# Reading a minibinder interface on a bacterial response regulator domain

A phenylalanine on one of the target's helices is the landmark of this site, with leucines and charged side chains nearby. The target is a bacterial response regulatory domain-containing protein, and the binder is a 78-residue minibinder. All structures and outcomes here are model predictions, and none comes from an experiment.

Target sequence: MKINEDVLLSIPNLLLGEHIKVSLNATGYEVEHVEPKDVPERISEKKWDFVIVDLGAQNPKSIDKFPDLPQSIKTIGLVTHRDARIIPVWKKKGFNCVFRADFFNDPGKFLFPEDG

Starting binder: MSKRAKLIIRGAKQFVRQYLNGKIDEDDLRIFLRIVLQMLFKELERTGEITAEQSDYLYNRANEYAKKIVAEAVKIKQ

Modelled complex:
Amino acid sequence: MKINEDVLLSIPNLLLGEHIKVSLNATGYEVEHVEPKDVPERISEKKWDFVIVDLGAQNPKSIDKFPDLPQSIKTIGLVTHRDARIIPVWKKKGFNCVFRADFFNDPGKFLFPEDG
Amino acid sequence: MSKRAKLIIRGAKQFVRQYLNGKIDEDDLRIFLRIVLQMLFKELERTGEITAEQSDYLYNRANEYAKKIVAEAVKIKQ
Repeated sequence: MKINEDVLLSIPNLLLGEHIKVSLNATGYEVEHVEPKDVPERISEKKWDFVIVDLGAQNPKSIDKFPDLPQSIKTIGLVTHRDARIIPVWKKKGFNCVFRADFFNDPGKFLFPEDG
Repeated sequence: MSKRAKLIIRGAKQFVRQYLNGKIDEDDLRIFLRIVLQMLFKELERTGEITAEQSDYLYNRANEYAKKIVAEAVKIKQ
């Protein structure tokens, strides 16, 4: 049974999403892309090695549908400055909120931080 | 040019439009353009329009090309 190596990905921009999926596939991860509306249900359905969700694409009404997640650097919510008012709410849900541009500039920095 | 390459170019133009509409900033635009330019060069290599050597050269300079596009977009917004 494969216990680690699964990624939930929800990035609606097709090119940016593909970029991340291909990068993770190349490092041995199986990536499941999930539409924004399906993330609250799918995030609870298995234990994910990584969760990467563009929180700016989430319907604000869906926040209450998300489970409370354990705090983890592996549960990544991508945000922009336009999301500033809602960032504390997503953090309370358990997302490690990362600026979208920083993440796309160097995804490995956040997914595979250097061994100290 | 392939259909995939045309879609990549359309995506690049969309990022520029997002910048001009204030939805992303200059750093966002530069980073996203670098990514889609790198995707474009690999697609052109795949279709045989450029060689693997040309593709590697362009891939490694994609950030420079992105900066040039950003500079032009900044002039338009001003």

At the start, the binder's second helix lays Ile31, Phe32 and Ile35 against target Phe104, with Val36 and Met39 on target Leu15. From the first helix, binder Arg4 pairs with target Glu18. Each design below is made from the baseline, meaning the best design so far, and is compared with it.

## The second helix and the loop before it

The first design has glutamine in place of Phe32, isoleucine in place of Val36 and arginine in place of Met39. In the baseline, Phe32 rests on target Leu16, Arg100 and Phe104, Val36 on target Leu15, and Met39 on target Leu15 and Glu18. The result ranks far worse, with no reliable pose. Putting polar groups against leucines is a plausible cause, though the changes cannot be separated.

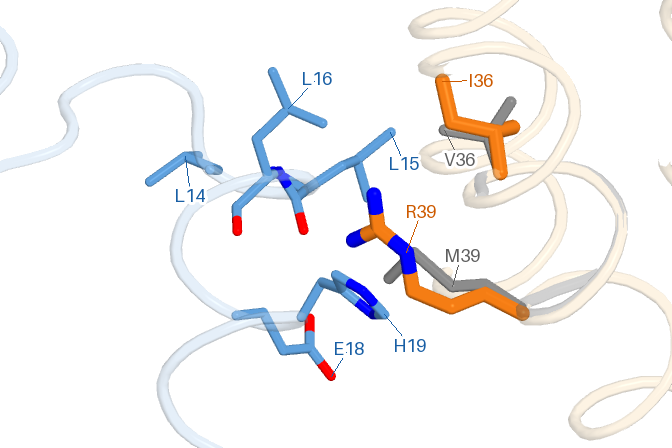
Arginine in place of Met39 and isoleucine in place of Val36, overlaid on the baseline pose near target Leu15 and Glu18, with old side chains gray, new ones orange and target residues blue. These views use one predicted model apiece and draw its polar contacts as dashes; a bond that most other predictions lack is treated as absent in the text.

Next comes tyrosine in place of Arg34, which hydrogen bonds to the backbone of target Asn105. This change alone is predicted to weaken binding greatly, and the binder's placement becomes uncertain. A rigid ring may be unable to reach that backbone as a flexible, positive side chain can.

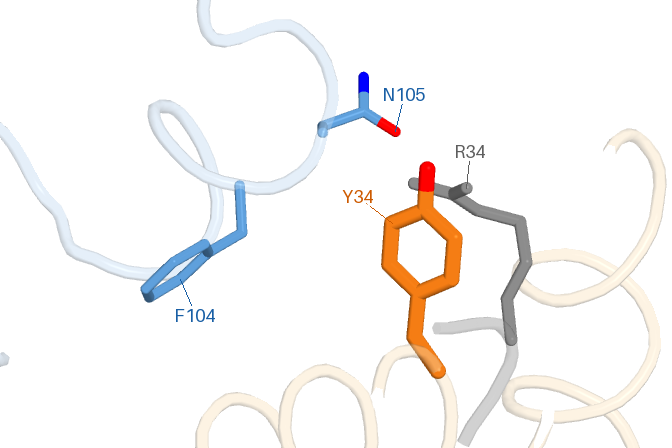
Tyrosine in place of Arg34, beside target Phe104 and Asn105.

In the binder's loop, serine goes in place of Asp25, which has no consistent contact with the target. The design ranks far worse. No dependable pose emerges, and the contacts do not explain the loss.

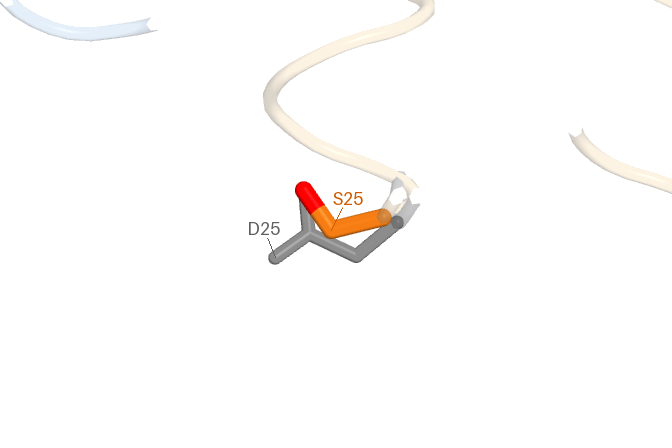
Serine in place of Asp25, overlaid on the baseline pose, with no target residue near enough to draw.

Leucine in place of Ile35 alters a side chain that sits against target Leu16, His19 and Phe104. Predicted binding is much weaker, and the binder cannot be placed with confidence. The two residues are isomers, so the shape of the side chain probably matters here as well as its hydrophobicity.

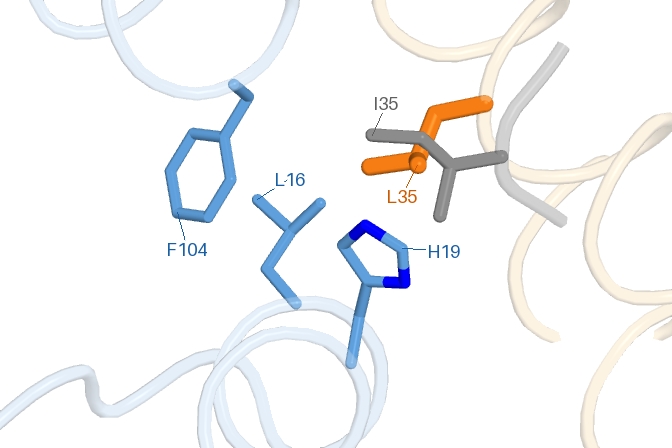
Leucine in place of Ile35, among target Leu16, His19 and Phe104.

## The first helix and position 28

Lysine in place of Arg4 comes with serine in place of Asp28. Arg4 forms the salt bridge to target Glu18, while Asp28 only grazes target Ala101. Together they are predicted to destabilize the complex severely, leaving no trustworthy pose. Lysine keeps the charge but may lack the reach and hydrogen-bonding geometry of arginine, although the serine could also be responsible.

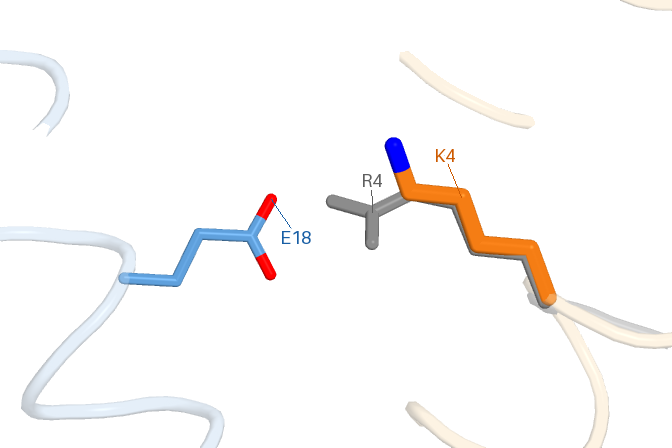
Lysine in place of Arg4, overlaid on the baseline pose near target Glu18.

Another design puts asparagine in place of Gly11 and methionine in place of Phe15. The glycine hardly meets target Leu15, and the phenylalanine leans on target Asn13 and Leu16. This one ranks worse. Asn11 hydrogen bonds to target Asn13 and, along with binder Ile8, contacts target Leu15, while Met15 keeps target Leu16. However, binder Arg34 loses its hydrogen bond and Val36 its packing, which suggests that the first helix gains at the second's expense.

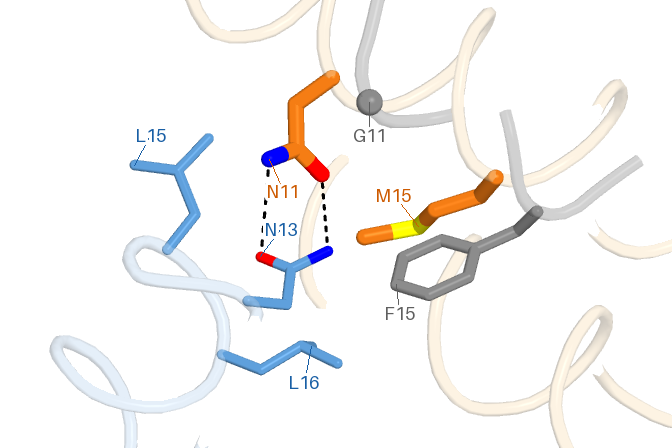
Methionine in place of Phe15 and asparagine in place of Gly11, near target Asn13, Leu15 and Leu16.

Now take phenylalanine in place of Leu7, leucine in place of Phe15 and glutamate in place of Asp28. Leu7 and Asp28 just brush target Leu15 and Ala101, respectively, whereas Phe15 lies against target Asn13 and Leu16. The design is predicted to bind far more tightly and becomes the baseline.

Phe7 covers target Leu14 and Leu15, Glu28 forms salt bridges with target Arg82 and Arg100, and binder Arg34 adds a hydrogen bond to target Asn105. The binder's new Leu15 scarcely reaches target Asn13. The larger ring and longer acid probably span gaps that their predecessors could not, but no single change can take the credit.

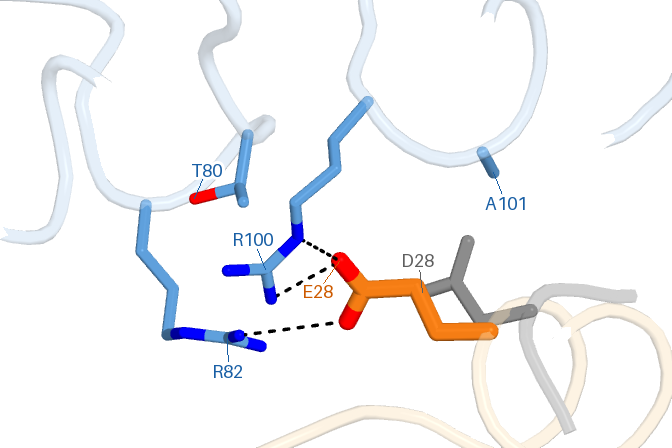
Glutamate in place of Asp28, with target Thr80, Arg82, Arg100 and Ala101.

## Around target Arg100 and Asn105

The following design carries lysine in place of Glu28 and phenylalanine in place of Arg34. Glu28 pairs with target Arg82 and Arg100, and Arg34 now hydrogen bonds to target Asn105 and the backbone of Phe104. It ranks far worse and has no convincing pose. Likely reasons are a positive charge facing arginines and a ring that cannot donate those hydrogen bonds.

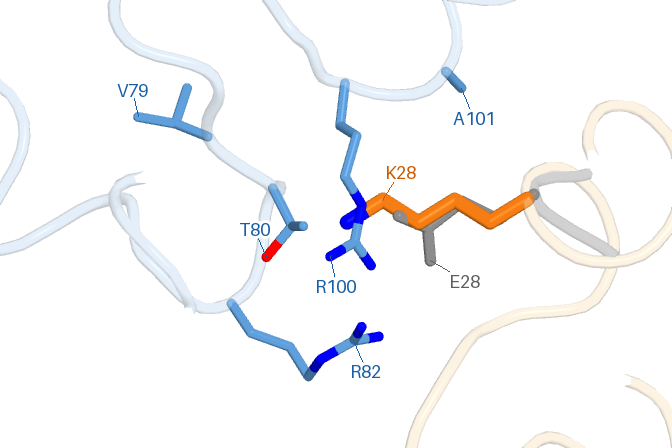
Lysine in place of Glu28, overlaid on the baseline pose near target Arg82, Arg100 and Ala101.

Glutamate in place of Asp25 is paired with valine in place of Ile31. Asp25 lightly touches target Arg82 in this baseline, and Ile31 contacts target Ala101, Phe104 and Asn105. The pair is predicted to stabilize the complex, so both are carried forward. Glu25 skims target Thr80, His81 and Arg82, while Val31 retains target Phe104 and Asn105. Binder Arg34 loses its bond to the backbone of target Phe104. These contacts offer no clear explanation for the gain.

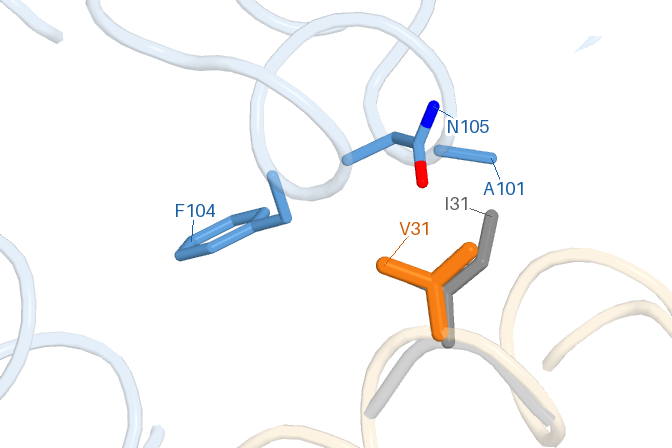
Valine in place of Ile31, against target Ala101, Phe104 and Asn105.

Tryptophan in place of Ile24 changes a loop residue that makes only glancing contact with target Arg82 and Arg100. The model predicts stronger binding, and this becomes the baseline. Trp24 settles against target Arg100. A broad aromatic ring is a good partner for arginine, which probably accounts for the benefit of this lone change.

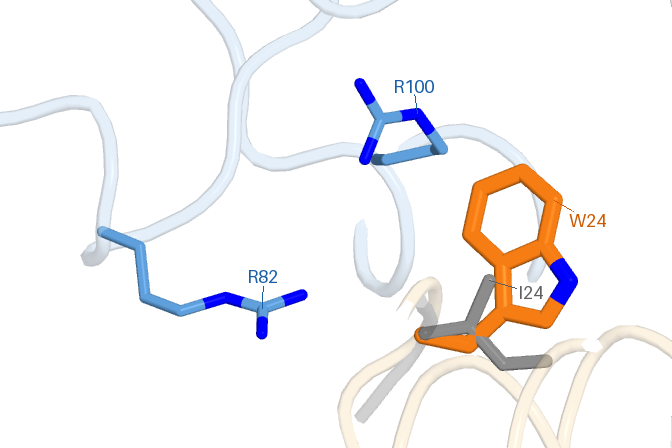
Tryptophan in place of Ile24, beside target Arg82 and Arg100.

The next design has valine in place of Ile8 and alanine in place of Arg34. Both old residues are now marginal contacts, Ile8 with target Leu15 and Arg34 with target Phe104 and Asn105. It ranks far worse. Val8 still grazes target Leu15, Ala34 has no steady partner, and binder Phe7 loses target Leu14. Binder Glu25 gains a hydrogen bond to the backbone of target His81, and binder Met39 reaches target His19. Arg34 may contribute more than its light contact suggests, though the valine confounds the comparison.

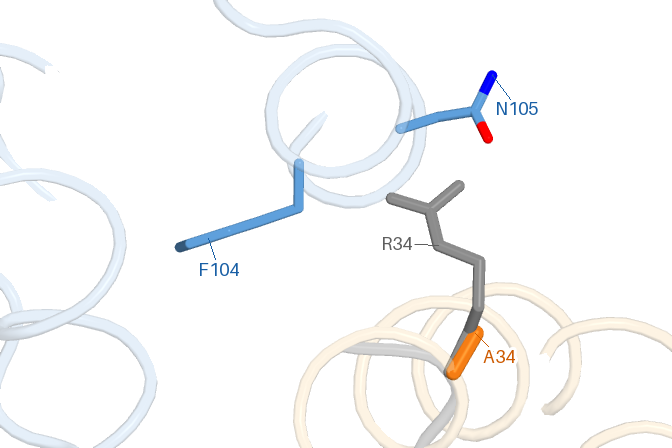
Alanine in place of Arg34, near target Phe104 and Asn105.

## The hydrophobic center and its charged edges

Here lysine in place of Arg4 accompanies methionine in place of Phe32. The arginine bridges to target Glu18, and the phenylalanine fits against target Leu16, Arg100 and Phe104. Much weaker binding is predicted, with no well-defined pose. Methionine may be a poor substitute for a flat ring, but the lysine also appeared in an earlier losing design, so either could be to blame.

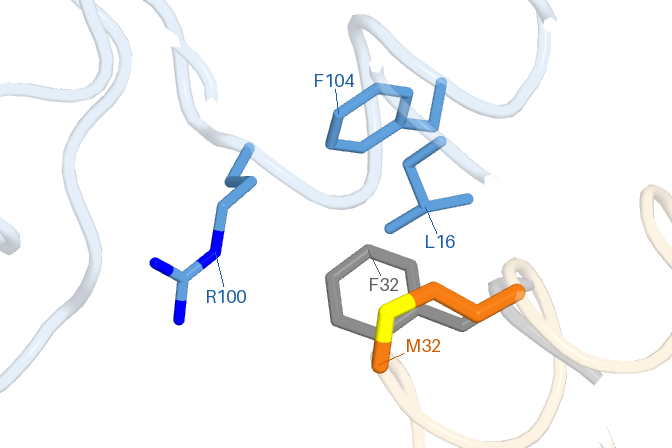
Methionine in place of Phe32, among target Leu16, Arg100 and Phe104.

Lysine in place of Arg34 is tried alone, at the fringe of target Phe104 and Asn105. The ranking is essentially unchanged, and the baseline keeps arginine. Lys34 just reaches target Asn105. Since designs with tyrosine, phenylalanine or alanine here all fare badly, the position seems to favor a long, positive side chain.

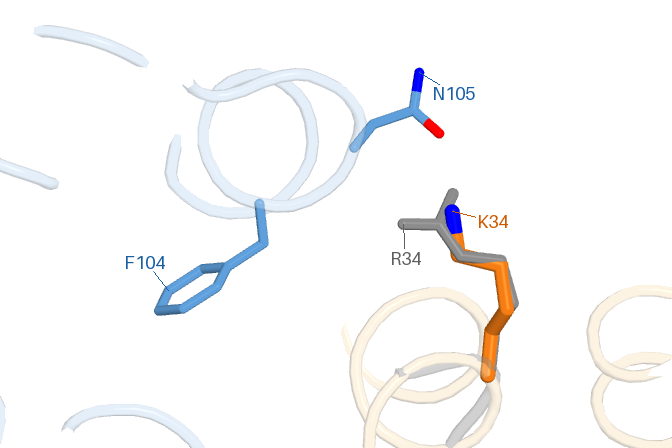
Lysine in place of Arg34, beside target Phe104 and Asn105.

Glycine in place of Glu25 arrives with leucine in place of Glu28. In this baseline Glu25 rests on target His81, while Glu28 lies against target Arg100 and Ala101 and forms a salt bridge with that arginine. The changes are predicted to destabilize the complex greatly, and no reliable placement is found. Removing acids near the target's arginines probably costs attraction, and glycine may also loosen the loop.

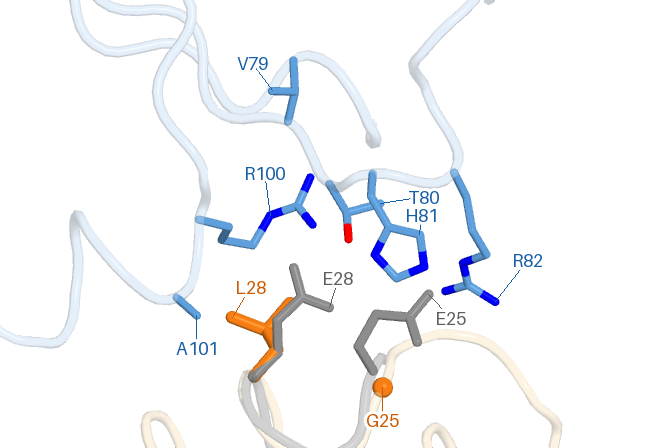
Leucine in place of Glu28 and glycine in place of Glu25, overlaid on the baseline pose near target His81, Arg82, Arg100 and Ala101.

Consider tyrosine in place of Phe7 with isoleucine in place of Phe32. Phe7 spans target Leu14 and Leu15, and Phe32 meets target Leu16, Arg100 and Phe104. This design ranks far worse. Tyr7 keeps only target Leu15 and Ile32 only target Leu16, although binder Glu25 gains a hydrogen bond to the backbone of target His81. Thinner packing at one or both positions is the likely cost.

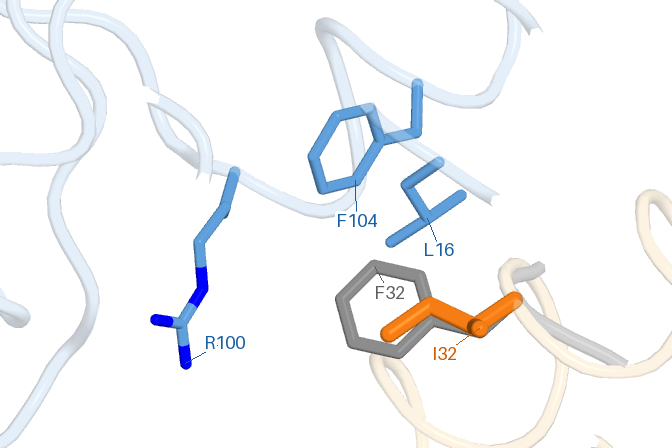
Isoleucine in place of Phe32, with target Leu16, Arg100 and Phe104.

## The loop and its flanking helices

One design combines valine in place of binder Leu15, tyrosine in place of Trp24 and leucine in place of Val31. The old leucine brushes target Asn13 and Leu16, Trp24 lies on target Arg100, and Val31 contacts target Phe104 and Asn105. It is predicted to bind far more weakly, and its pose is unresolved. A smaller ring in the loop or altered branching beside target Phe104 could contribute, but neither is isolated.

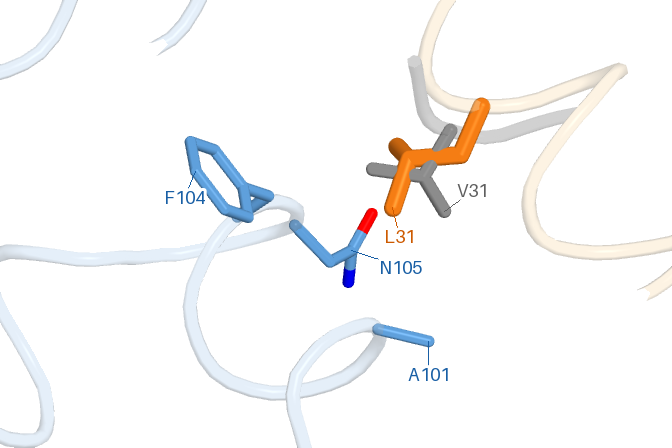
Leucine in place of Val31, near target Ala101, Phe104 and Asn105.

Another has lysine in place of Phe7, leucine in place of Lys23 and isoleucine in place of Arg34. Phe7 covers target Leu14 and Leu15, the backbone of Lys23 hydrogen bonds to target Arg82, and Arg34 skims target Phe104 and Asn105. The combination ranks far worse.

Lys7 forms a salt bridge with target Glu18, and Leu23 touches target Pro12 while its backbone bonds to target Arg100. Ile34 makes no lasting contact. Binder Gln14 and Leu15 engage target Asn13, but binder Glu28 loses target Ala101 and binder Ile35 loses target Leu16. The new contacts apparently cannot repay the lost packing.

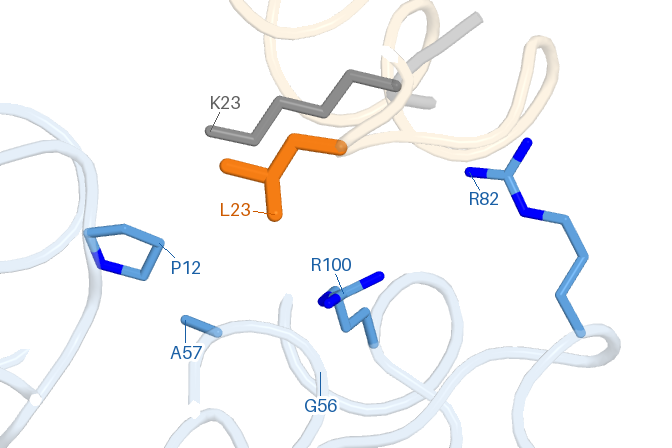
Leucine in place of Lys23, with target Pro12, Arg82 and Arg100.

Lysine in place of Gly22 comes with lysine in place of Glu28 and isoleucine in place of Val36. Gly22 bonds through its backbone to target Arg82, Glu28 pairs with target Arg100, and Val36 sits on target Leu15. The changes are predicted to weaken binding sharply, leaving no credible pose. Charge repulsion would fit both designs containing Lys28, though losing the loop glycine or enlarging Val36 may also hurt.

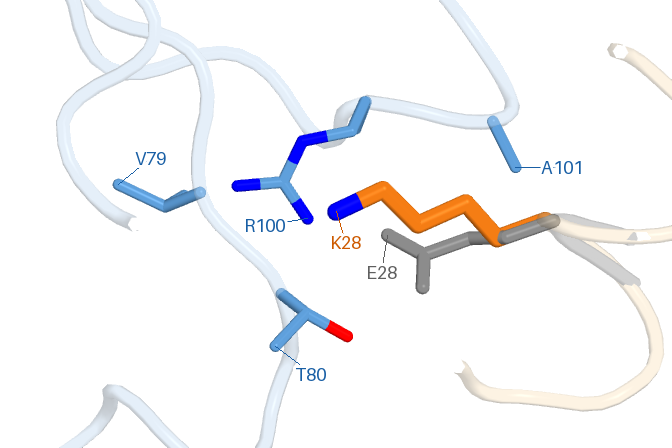
Lysine in place of Glu28, overlaid on the baseline pose near target Val79, Thr80, Arg100 and Ala101.

## What this target wants from a binder

The best design overall is the one that introduced Trp24, and it ranks far better than the start, with a confidently predicted interface. It differs from the starting binder by Phe7, Leu15, Trp24, Glu25, Glu28 and Val31.

Final binder: MSKRAKFIIRGAKQLVRQYLNGKWEEDELRVFLRIVLQMLFKELERTGEITAEQSDYLYNRANEYAKKIVAEAVKIKQ

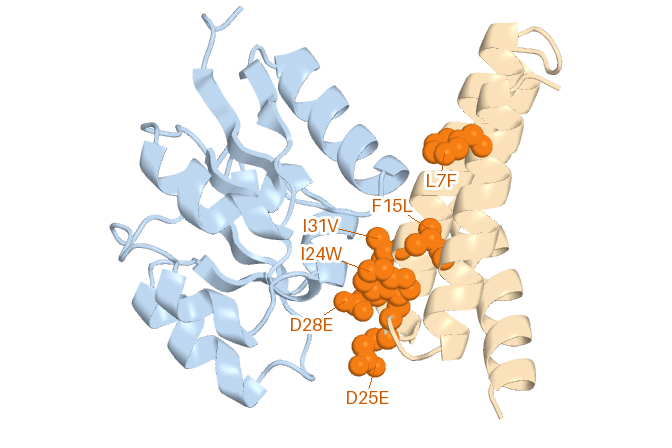
The whole final complex, with the target pale blue, the binder pale orange and side chains that differ from the start as orange spheres.

The predictions favor a closely fitted hydrophobic center, with binder Val31, Phe32 and Ile35 around target Phe104, and binder Phe7, Val36 and Met39 over target Leu15. Near target Arg100, they favor tryptophan at binder position 24 and glutamate at 28. Alongside, binder Glu25 meets target His81, and the backbone of binder Gly22 and Lys23 holds target Arg82. At the edges, the preferred designs keep binder Arg4 opposite target Glu18, and arginine or lysine at position 34.

The clearest things to avoid, each tested alone, are leucine at binder position 35, tyrosine at 34 and serine at 25. Evidence from combined changes also argues against replacing Phe7, Phe32 or Arg4, or putting a neutral or positive residue at 28. Even swaps that look conservative can carry a large predicted cost at this site.